# Editing a minibinder against an SCP2 domain-containing protein

The surface this binder covers is a patch of helices and neighbouring loops on an SCP2 domain-containing protein from Betaproteobacteria, mixing charged, aliphatic and aromatic side chains. The 77-residue minibinder lays its second and third helices across it. All structures and outcomes here are computed, not measured.

Target sequence: MKKTTTKKVAGEETGVPAQLKALFRSFSKLAEQAGEGRPLLRGLRVAHDPTADRFVVVHAGSRVEFVLTITGDSATRHAEVECRAMDTAGATEASPIASFQFDERGVITESTVSELANEKVDITSGAWSVVAAVLWKNMHAQV

Starting binder: SEKEKEFKKIKKEAVKKFKEVLKNKKLTRKERQKLKLEVEDEYVLKIYEKGLDVKYVLRLFKTLRKVEEKQKELESR

Predicted starting complex, target first:
């Protein structure tokens, strides 16, 4: 049986999957910058895990993990981000407090916080809106 | 609803203060950016104090962005 040339390097997809990961990384860098000049987010930090598609936002004693999953087939490929509260010991909640999806342009197409739809994760206003909303949800989880 | 009515009051005040920052030509670009963020955060706190949920925060952000876009369009003519 003749083997197809499409097989190999399948785990090294260069098009949309690489683009989605780059957008997630840009988002994390913009999120880290949210602490400049905004009184409510002063001191916000981002901790990266260089071996995983995740980062943790730390602010005012709160910790929220953002985890990227790339889903869909080659025609529908998109990013899904789940945001989970972390306790002081670093354990994450089983259910996300928020989640959203974005496409290869960085545009949020779906979100549990529906007002985040159409924000772009790779520009300051969008990234900061996402971070503010997620931290708000985390602060109100006790209700 | 009462929540919507409370938000509309907050929004009206926020837009007024935000426009004052945008129209103040004595501000440098950095000063204007800082004051815009301070107005946003001031009214986020008011939303919090009234017990309103996060959708109102995001609606406020979108409103203020539209206000700024309209102001910039007006000044570029």
């Amino acid at each position: 049986m003749k083997k197809t040339t499409t097989k190999k390097v399948a785990g090294e997809e260069t098009g949309v999957p690489a683009q989605l990961k780059a957008l997630f990384r840009s988002f994390s860098k913009l999120a880290e910058q949210a602490g400049e000049g905004r009184p409510l987010l002063r001191g916000l930090r981002v901790a990266h895990d260089p071996t995983a598609d995740r980062f943790v936002v730390v602010h005012a004693g709160s910790r929220v993990e953002f985890v990227l999953t790339i889903t869909g087939d080659s025609a529908t490929r998109h990013a899904e981000v789940e945001c989970r509260a972390m306790d002081t010991a670093g354990a994450t909640e089983a259910s996300p407090i928020a989640s959203f999806q974005f496409d290869e342009r960085g545009v949020i197409t779906e979100s549990t916080v529906s007002e985040l739809a159409n924000e772009k994760v790779d520009i300051t206003s969008g990234a900061w809106s996402v971070v503010a909303a997620v931290l708000w949800k985390n602060m109100h989880a006790q209700v | 609803s009462e929540k919507e009515k409370e938000f509309k009051k907050i929004k009206k005040e926020a837009v007024k203060k935000f426009k004052e920052v945008l129209k103040n030509k004595k501000l440098t670009r950095k000063e204007r950016q800082k004051l815009k963020l301070e107005v946003e955060d001031e009214y986020v706190l008011k939303i919090y104090e009234k017990g309103l949920d996060v959708k109102y925060v995001l609606r406020l952000f979108k409103t203020l962005r539209k206000v700024e876009e309209k102001q910039k369009e007006l000044e570029s003519r």

Each mutant carries one edit to the binder and is compared with the reference, the best design so far.

## Phenylalanine 61 to tryptophan

Binder Phe61, in helix 3, rests against target Ser129. Engineered into the starting design, tryptophan is predicted to loosen binding. The mutant has no reliable placement on the target, so crowding by the larger ring is only a guess.

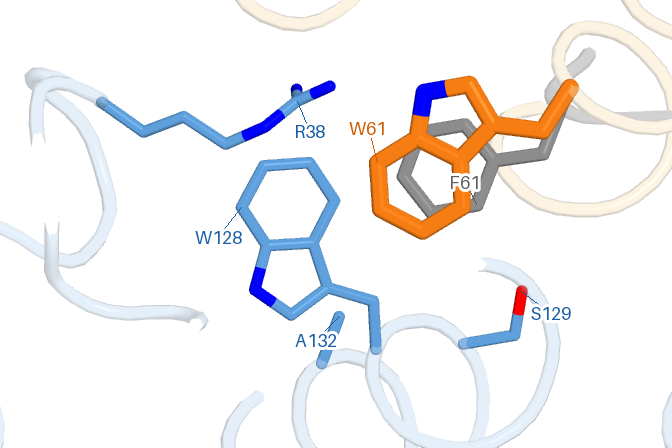
Phenylalanine 61 to tryptophan near target Arg38, Trp128, Ser129 and Ala132, with the old side chain gray, the new one orange and target residues blue. In every panel, a dashed line is a polar contact in that particular model; the text goes by what most predictions agree on, which may be fewer bonds.

## Lysine 55 to glutamate

Binder Lys55, in helix 3, lies against target Glu115. With glutamate here, predicted binding gets much better, and this mutant becomes the reference. Glu55 still touches Glu115, while binder Lys62 gains a salt bridge to that residue. Placing two acids together would normally be unfavorable; removing Lys55 may free Glu115 to pair with Lys62.

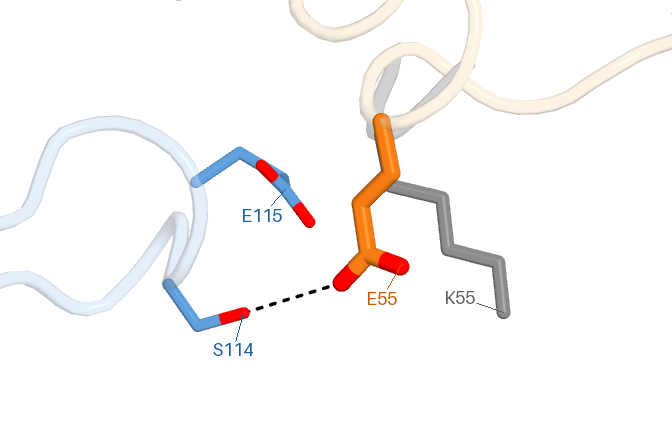
Lysine 55 to glutamate beside target Ser114 and Glu115.

## Phenylalanine 61 to tryptophan, with Glu55

In the new reference, binder Phe61 touches target Arg38. The model returns essentially unaltered binding for tryptophan, so the reference stays. Trp61 reaches target Arg38, Ser129 and Ala132, and binder Glu55 gains hydrogen bonds to the target backbone, but binder Leu37 and Asp41 lose packing on the target's Arg38 loop. Gains and losses may cancel. The same edit can evidently fare differently in different backgrounds.

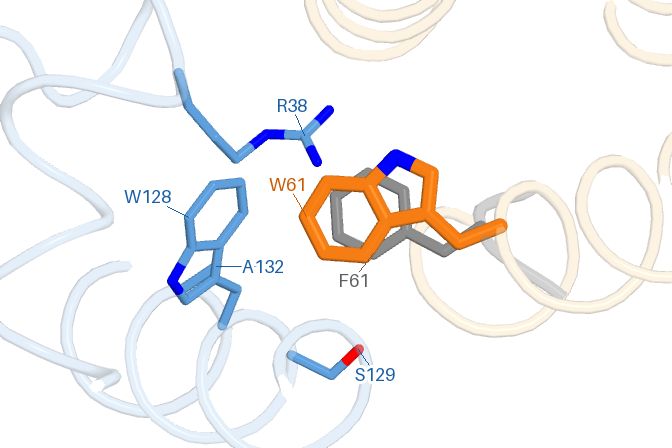
Phenylalanine 61 to tryptophan among target Arg38, Trp128, Ser129 and Ala132.

## Phenylalanine 61 to leucine

This edit replaces the binder's ring against target Arg38 with a branched aliphatic chain. Under leucine, predicted affinity moves sharply downward. Leu61 only grazes target Ser129. It may give up the ring's packing without finding a substitute, though the contacts hardly explain so large a drop.

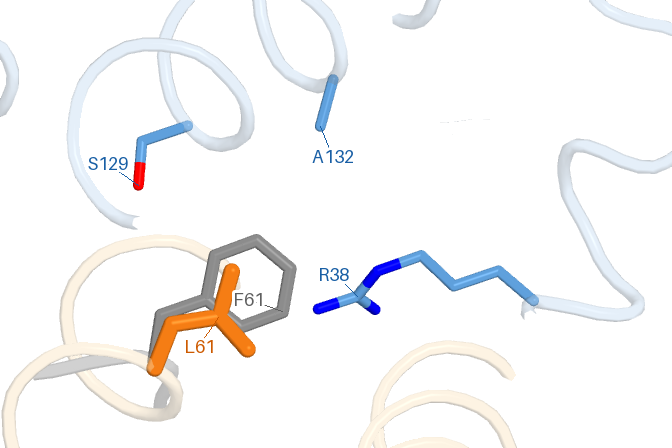
Phenylalanine 61 to leucine near target Arg38, Ser129 and Ala132.

## Arginine 65 to glutamine

Binder Arg65, in helix 3, forms a salt bridge with target Glu119 and leans on Ser125. In the glutamine mutant, predicted recognition is far poorer than in the reference. No dependable complex emerges. Glutamine is shorter and neutral, so the missing charge pair is a likely cause.

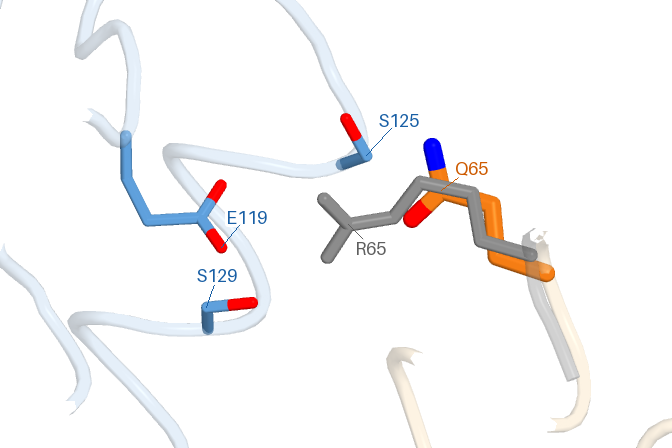
Arginine 65 to glutamine near target Glu119, Ser125 and Ser129.

## Leucine 37 to arginine

Binder Leu37, in helix 2, nestles against target Gly37, Arg38 and Trp128. Introduced into the reference, arginine loosens predicted binding greatly. The mutant's position on the target is uncertain. A positive charge beside target Arg38 probably suits this spot less than a compact hydrophobic group.

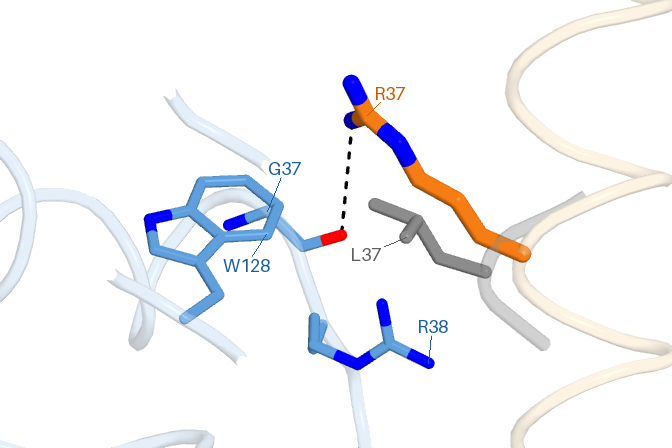
Leucine 37 to arginine beside target Gly37, Arg38 and Trp128.

## Glutamate 40 to leucine

Binder Glu40, in helix 2, contacts target Arg38 and forms a salt bridge with it. When it becomes leucine, modelled binding gets much worse, and no binding arrangement can be trusted. Leucine cannot balance the arginine's charge, which suggests that the ion pair matters.

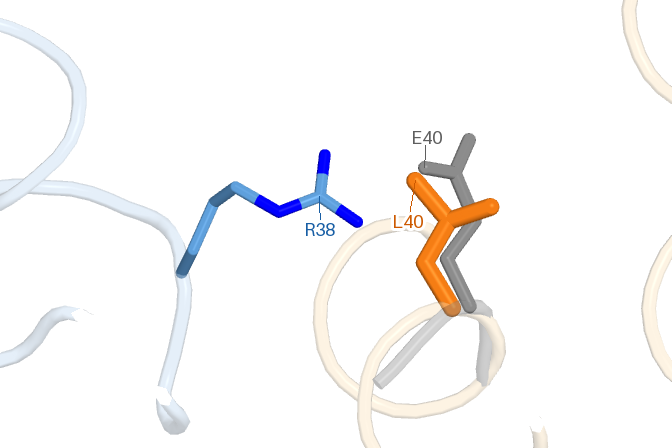
Glutamate 40 to leucine beside target Arg38, with the mutant laid onto the earlier design's pose.

## Leucine 52 to valine

Binder Leu52, in the loop between helices 2 and 3, only brushes target Trp136. The prediction for valine is severely impaired binding, with no settled placement. So faint a contact does not explain this. A side chain branched next to the backbone might disturb the turn that positions both helices.

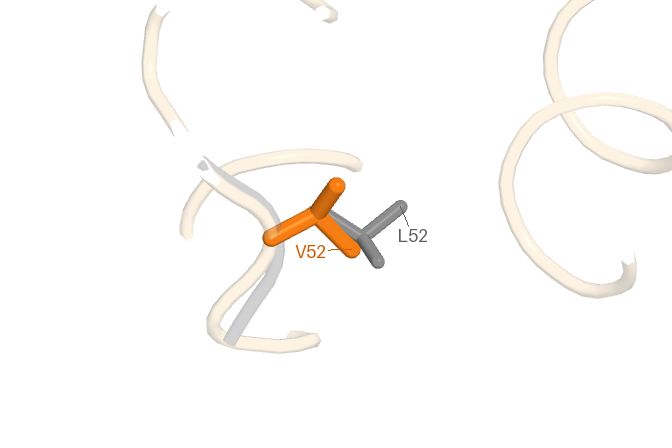
Leucine 52 to valine, with no target residue close enough to be drawn.

## Phenylalanine 61 to alanine

This edit trims the binder's ring against target Arg38 to a methyl group. Under alanine, predicted affinity moves upward, and the mutant becomes the reference. Ala61 meets target Trp128, although binder Leu37 loses that contact, Leu58 leaves target Ala133, and Lys62 loses its bridge to target Glu115. A tiny side chain may let the helix settle differently. Size alone is no guide, since leucine fares far worse than either alanine or phenylalanine.

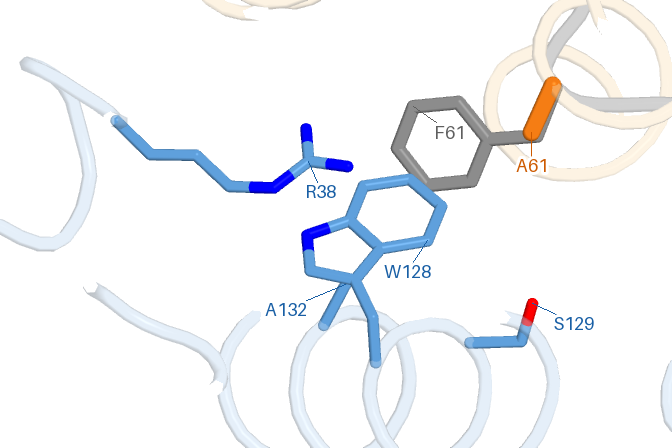
Phenylalanine 61 to alanine among target Arg38, Trp128, Ser129 and Ala132.

## Glutamate 55 to aspartate

Binder Glu55 touches target Glu115, close to its like charge. In the aspartate mutant, predicted recognition roughly equals that of the reference, which is kept. Asp55 hydrogen-bonds to target Ser114 and the Glu115 backbone. Binder Arg59 now touches Glu115 and Lys62 regains its salt bridge, while binder Asp53 loses a hydrogen bond to target Trp136. Either acid seems to serve.

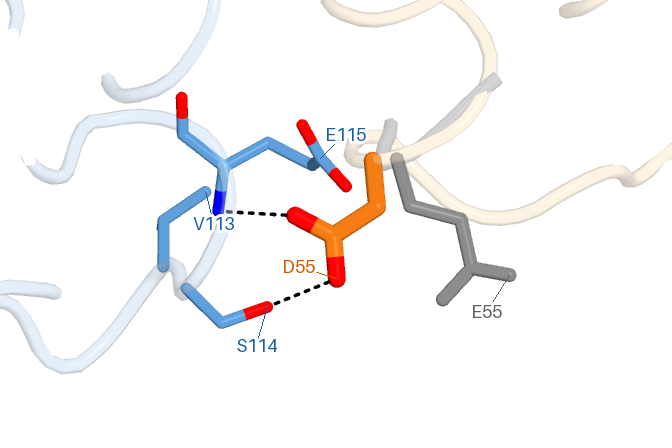
Glutamate 55 to aspartate beside target Val113, Ser114 and Glu115.

## Leucine 52 to tyrosine

The binder's loop residue Leu52 has just a glancing contact with target Trp136. Built into the reference, tyrosine is predicted to weaken binding. Tyr52 comes no closer to real packing, and neighbouring Asp53 loses its hydrogen bond to Trp136. As with valine, the cost may lie in the shape of the binder's loop.

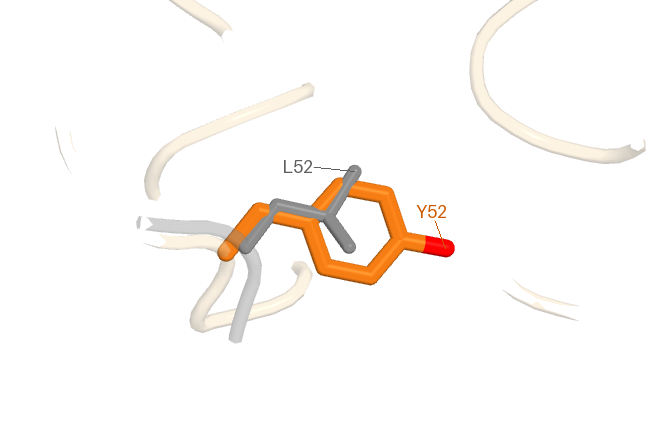
Leucine 52 to tyrosine, with no target residue near enough to be drawn.

## Valine 57 to methionine

Binder Val57, in helix 3, sits against target Trp136. With methionine, predicted binding gets better, making this the reference. Met57 spans target Trp128, Ala132, Ala133 and Trp136. Binder Ile47 also reaches Trp136, and Glu55 gains contacts with target Val113 and the Ser114 backbone, although Asp53 loses its hydrogen bond. The long, flexible chain probably fills hydrophobic space over the alanines that valine cannot reach.

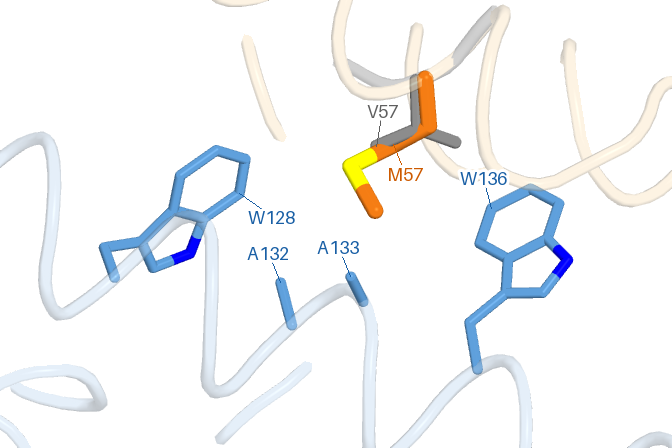
Valine 57 to methionine among target Trp128, Ala132, Ala133 and Trp136.

## Aspartate 41 to valine

Binder Asp41, in helix 2, lies along target Arg38, Pro39 and Leu40, forming a salt bridge to Arg38 and a hydrogen bond to the Leu40 backbone. The model gives greatly impaired binding for valine and cannot place the mutant with confidence. Valine's side chain can make neither polar interaction, which likely explains the loss.

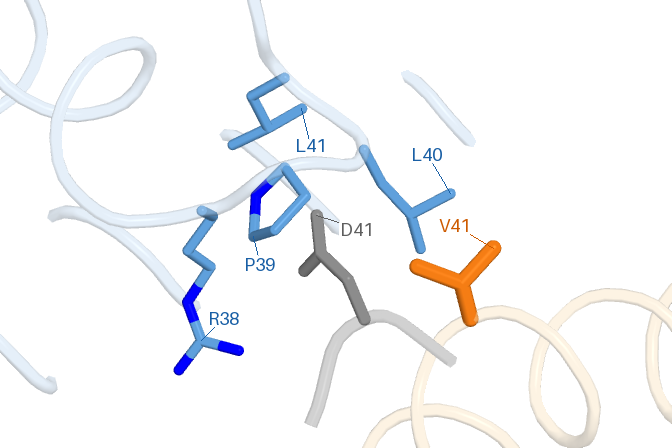
Aspartate 41 to valine beside target Arg38, Pro39, Leu40 and Leu41.

## Arginine 65 to serine

Binder Arg65 now hydrogen-bonds to target Ser125 as well as touching it and pairing with Glu119. Under serine, predicted affinity falls steeply. Ser65 keeps no consistent target contact, and binder Glu55 loses its hold on target Val113 and Ser114. Together with glutamine, this suggests a need for reach and positive charge.

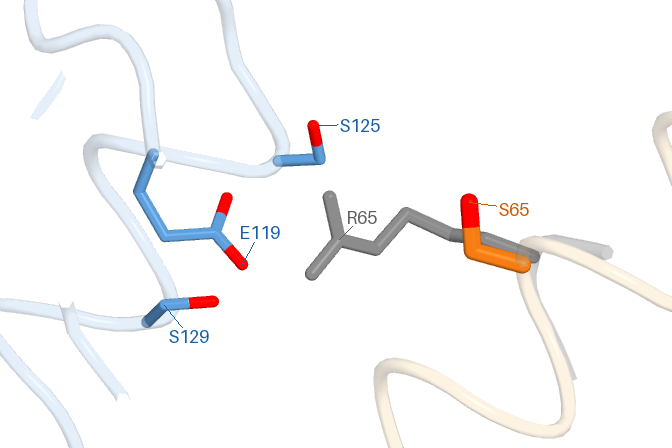
Arginine 65 to serine near target Glu119, Ser125 and Ser129.

## Glutamate 38 to tyrosine

Binder Glu38, in helix 2, rests on target Pro39. In the tyrosine mutant, predicted recognition is about level with the reference, which stays. Tyr38 keeps the proline contact, so charge appears unimportant here. Binder Glu55 again loses its contacts with target Val113 and Ser114, suggesting that these are dispensable.

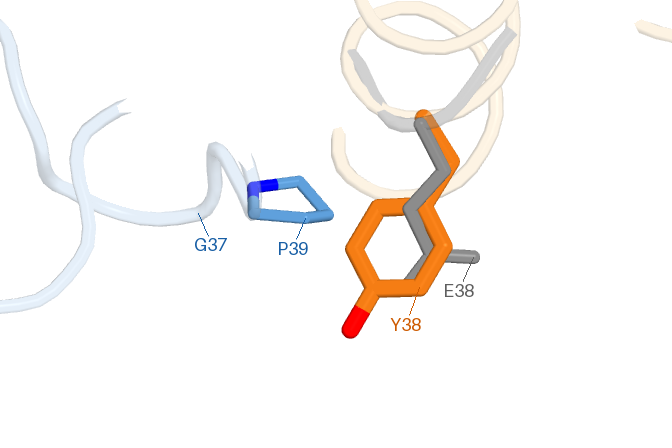
Glutamate 38 to tyrosine beside target Gly37 and Pro39.

## Leucine 45 to tyrosine

Binder Leu45, in helix 2, packs against target Leu40. Placed in the reference, tyrosine is expected to preserve binding, and the edit is not carried forward. Tyr45 touches the same leucine, so the larger ring apparently fits without adding anything.

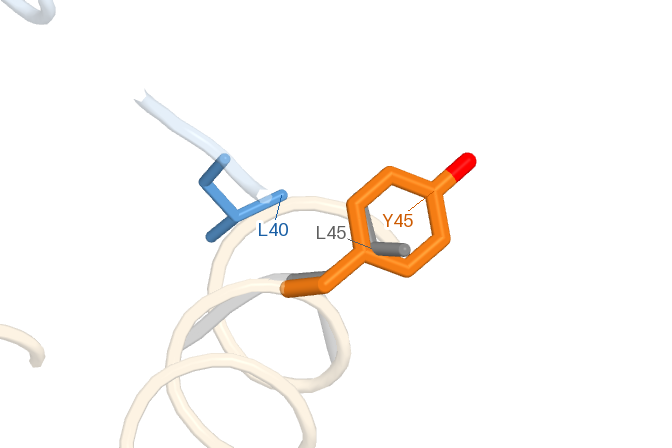
Leucine 45 to tyrosine beside target Leu40.

## What this target wants from a binder

The best design combines lysine 55 to glutamate, phenylalanine 61 to alanine and valine 57 to methionine. It is predicted to bind far better than the start, with a confidently modelled interface.

Final binder: SEKEKEFKKIKKEAVKKFKEVLKNKKLTRKERQKLKLEVEDEYVLKIYEKGLDVEYMLRLAKTLRKVEEKQKELESR

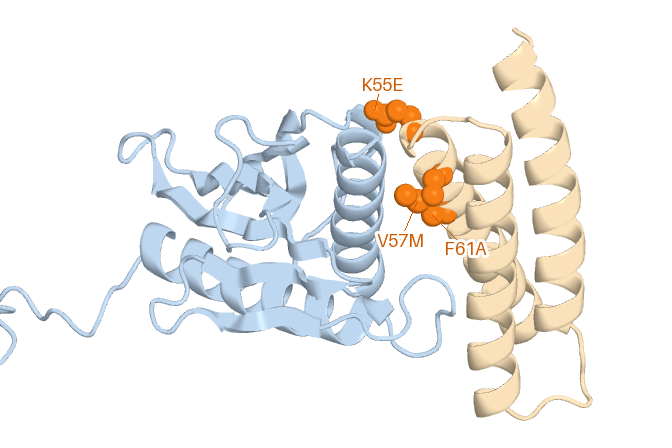
The whole final complex, with the target pale blue, the binder pale orange and side chains that differ from the start as orange spheres.

On binder helix 2, the predictions favor acids at 40 and 41 to meet target Arg38, with leucine at 37 alongside. Positions 38 and 45 both tolerate tyrosine. Binder Val44 and Leu45 cover target Leu40, while Ile47 and Tyr48 meet Trp136.

On helix 3, they favor an acid at 55 near target Ser114 and Glu115, a long hydrophobic chain at 57 between target Trp128 and Trp136, alanine at 61, and arginine at 65 for target Glu119. Binder Val54, Leu58, Arg59 and Lys62 also contact the target, but their requirements are untested.

The predictions argue against hydrophobic replacements for the acids at 40 and 41, arginine at 37, lysine at 55, leucine at 61 and shorter neutral residues at 65. They also favor keeping Leu52 in the binder's loop, even though it hardly meets the target.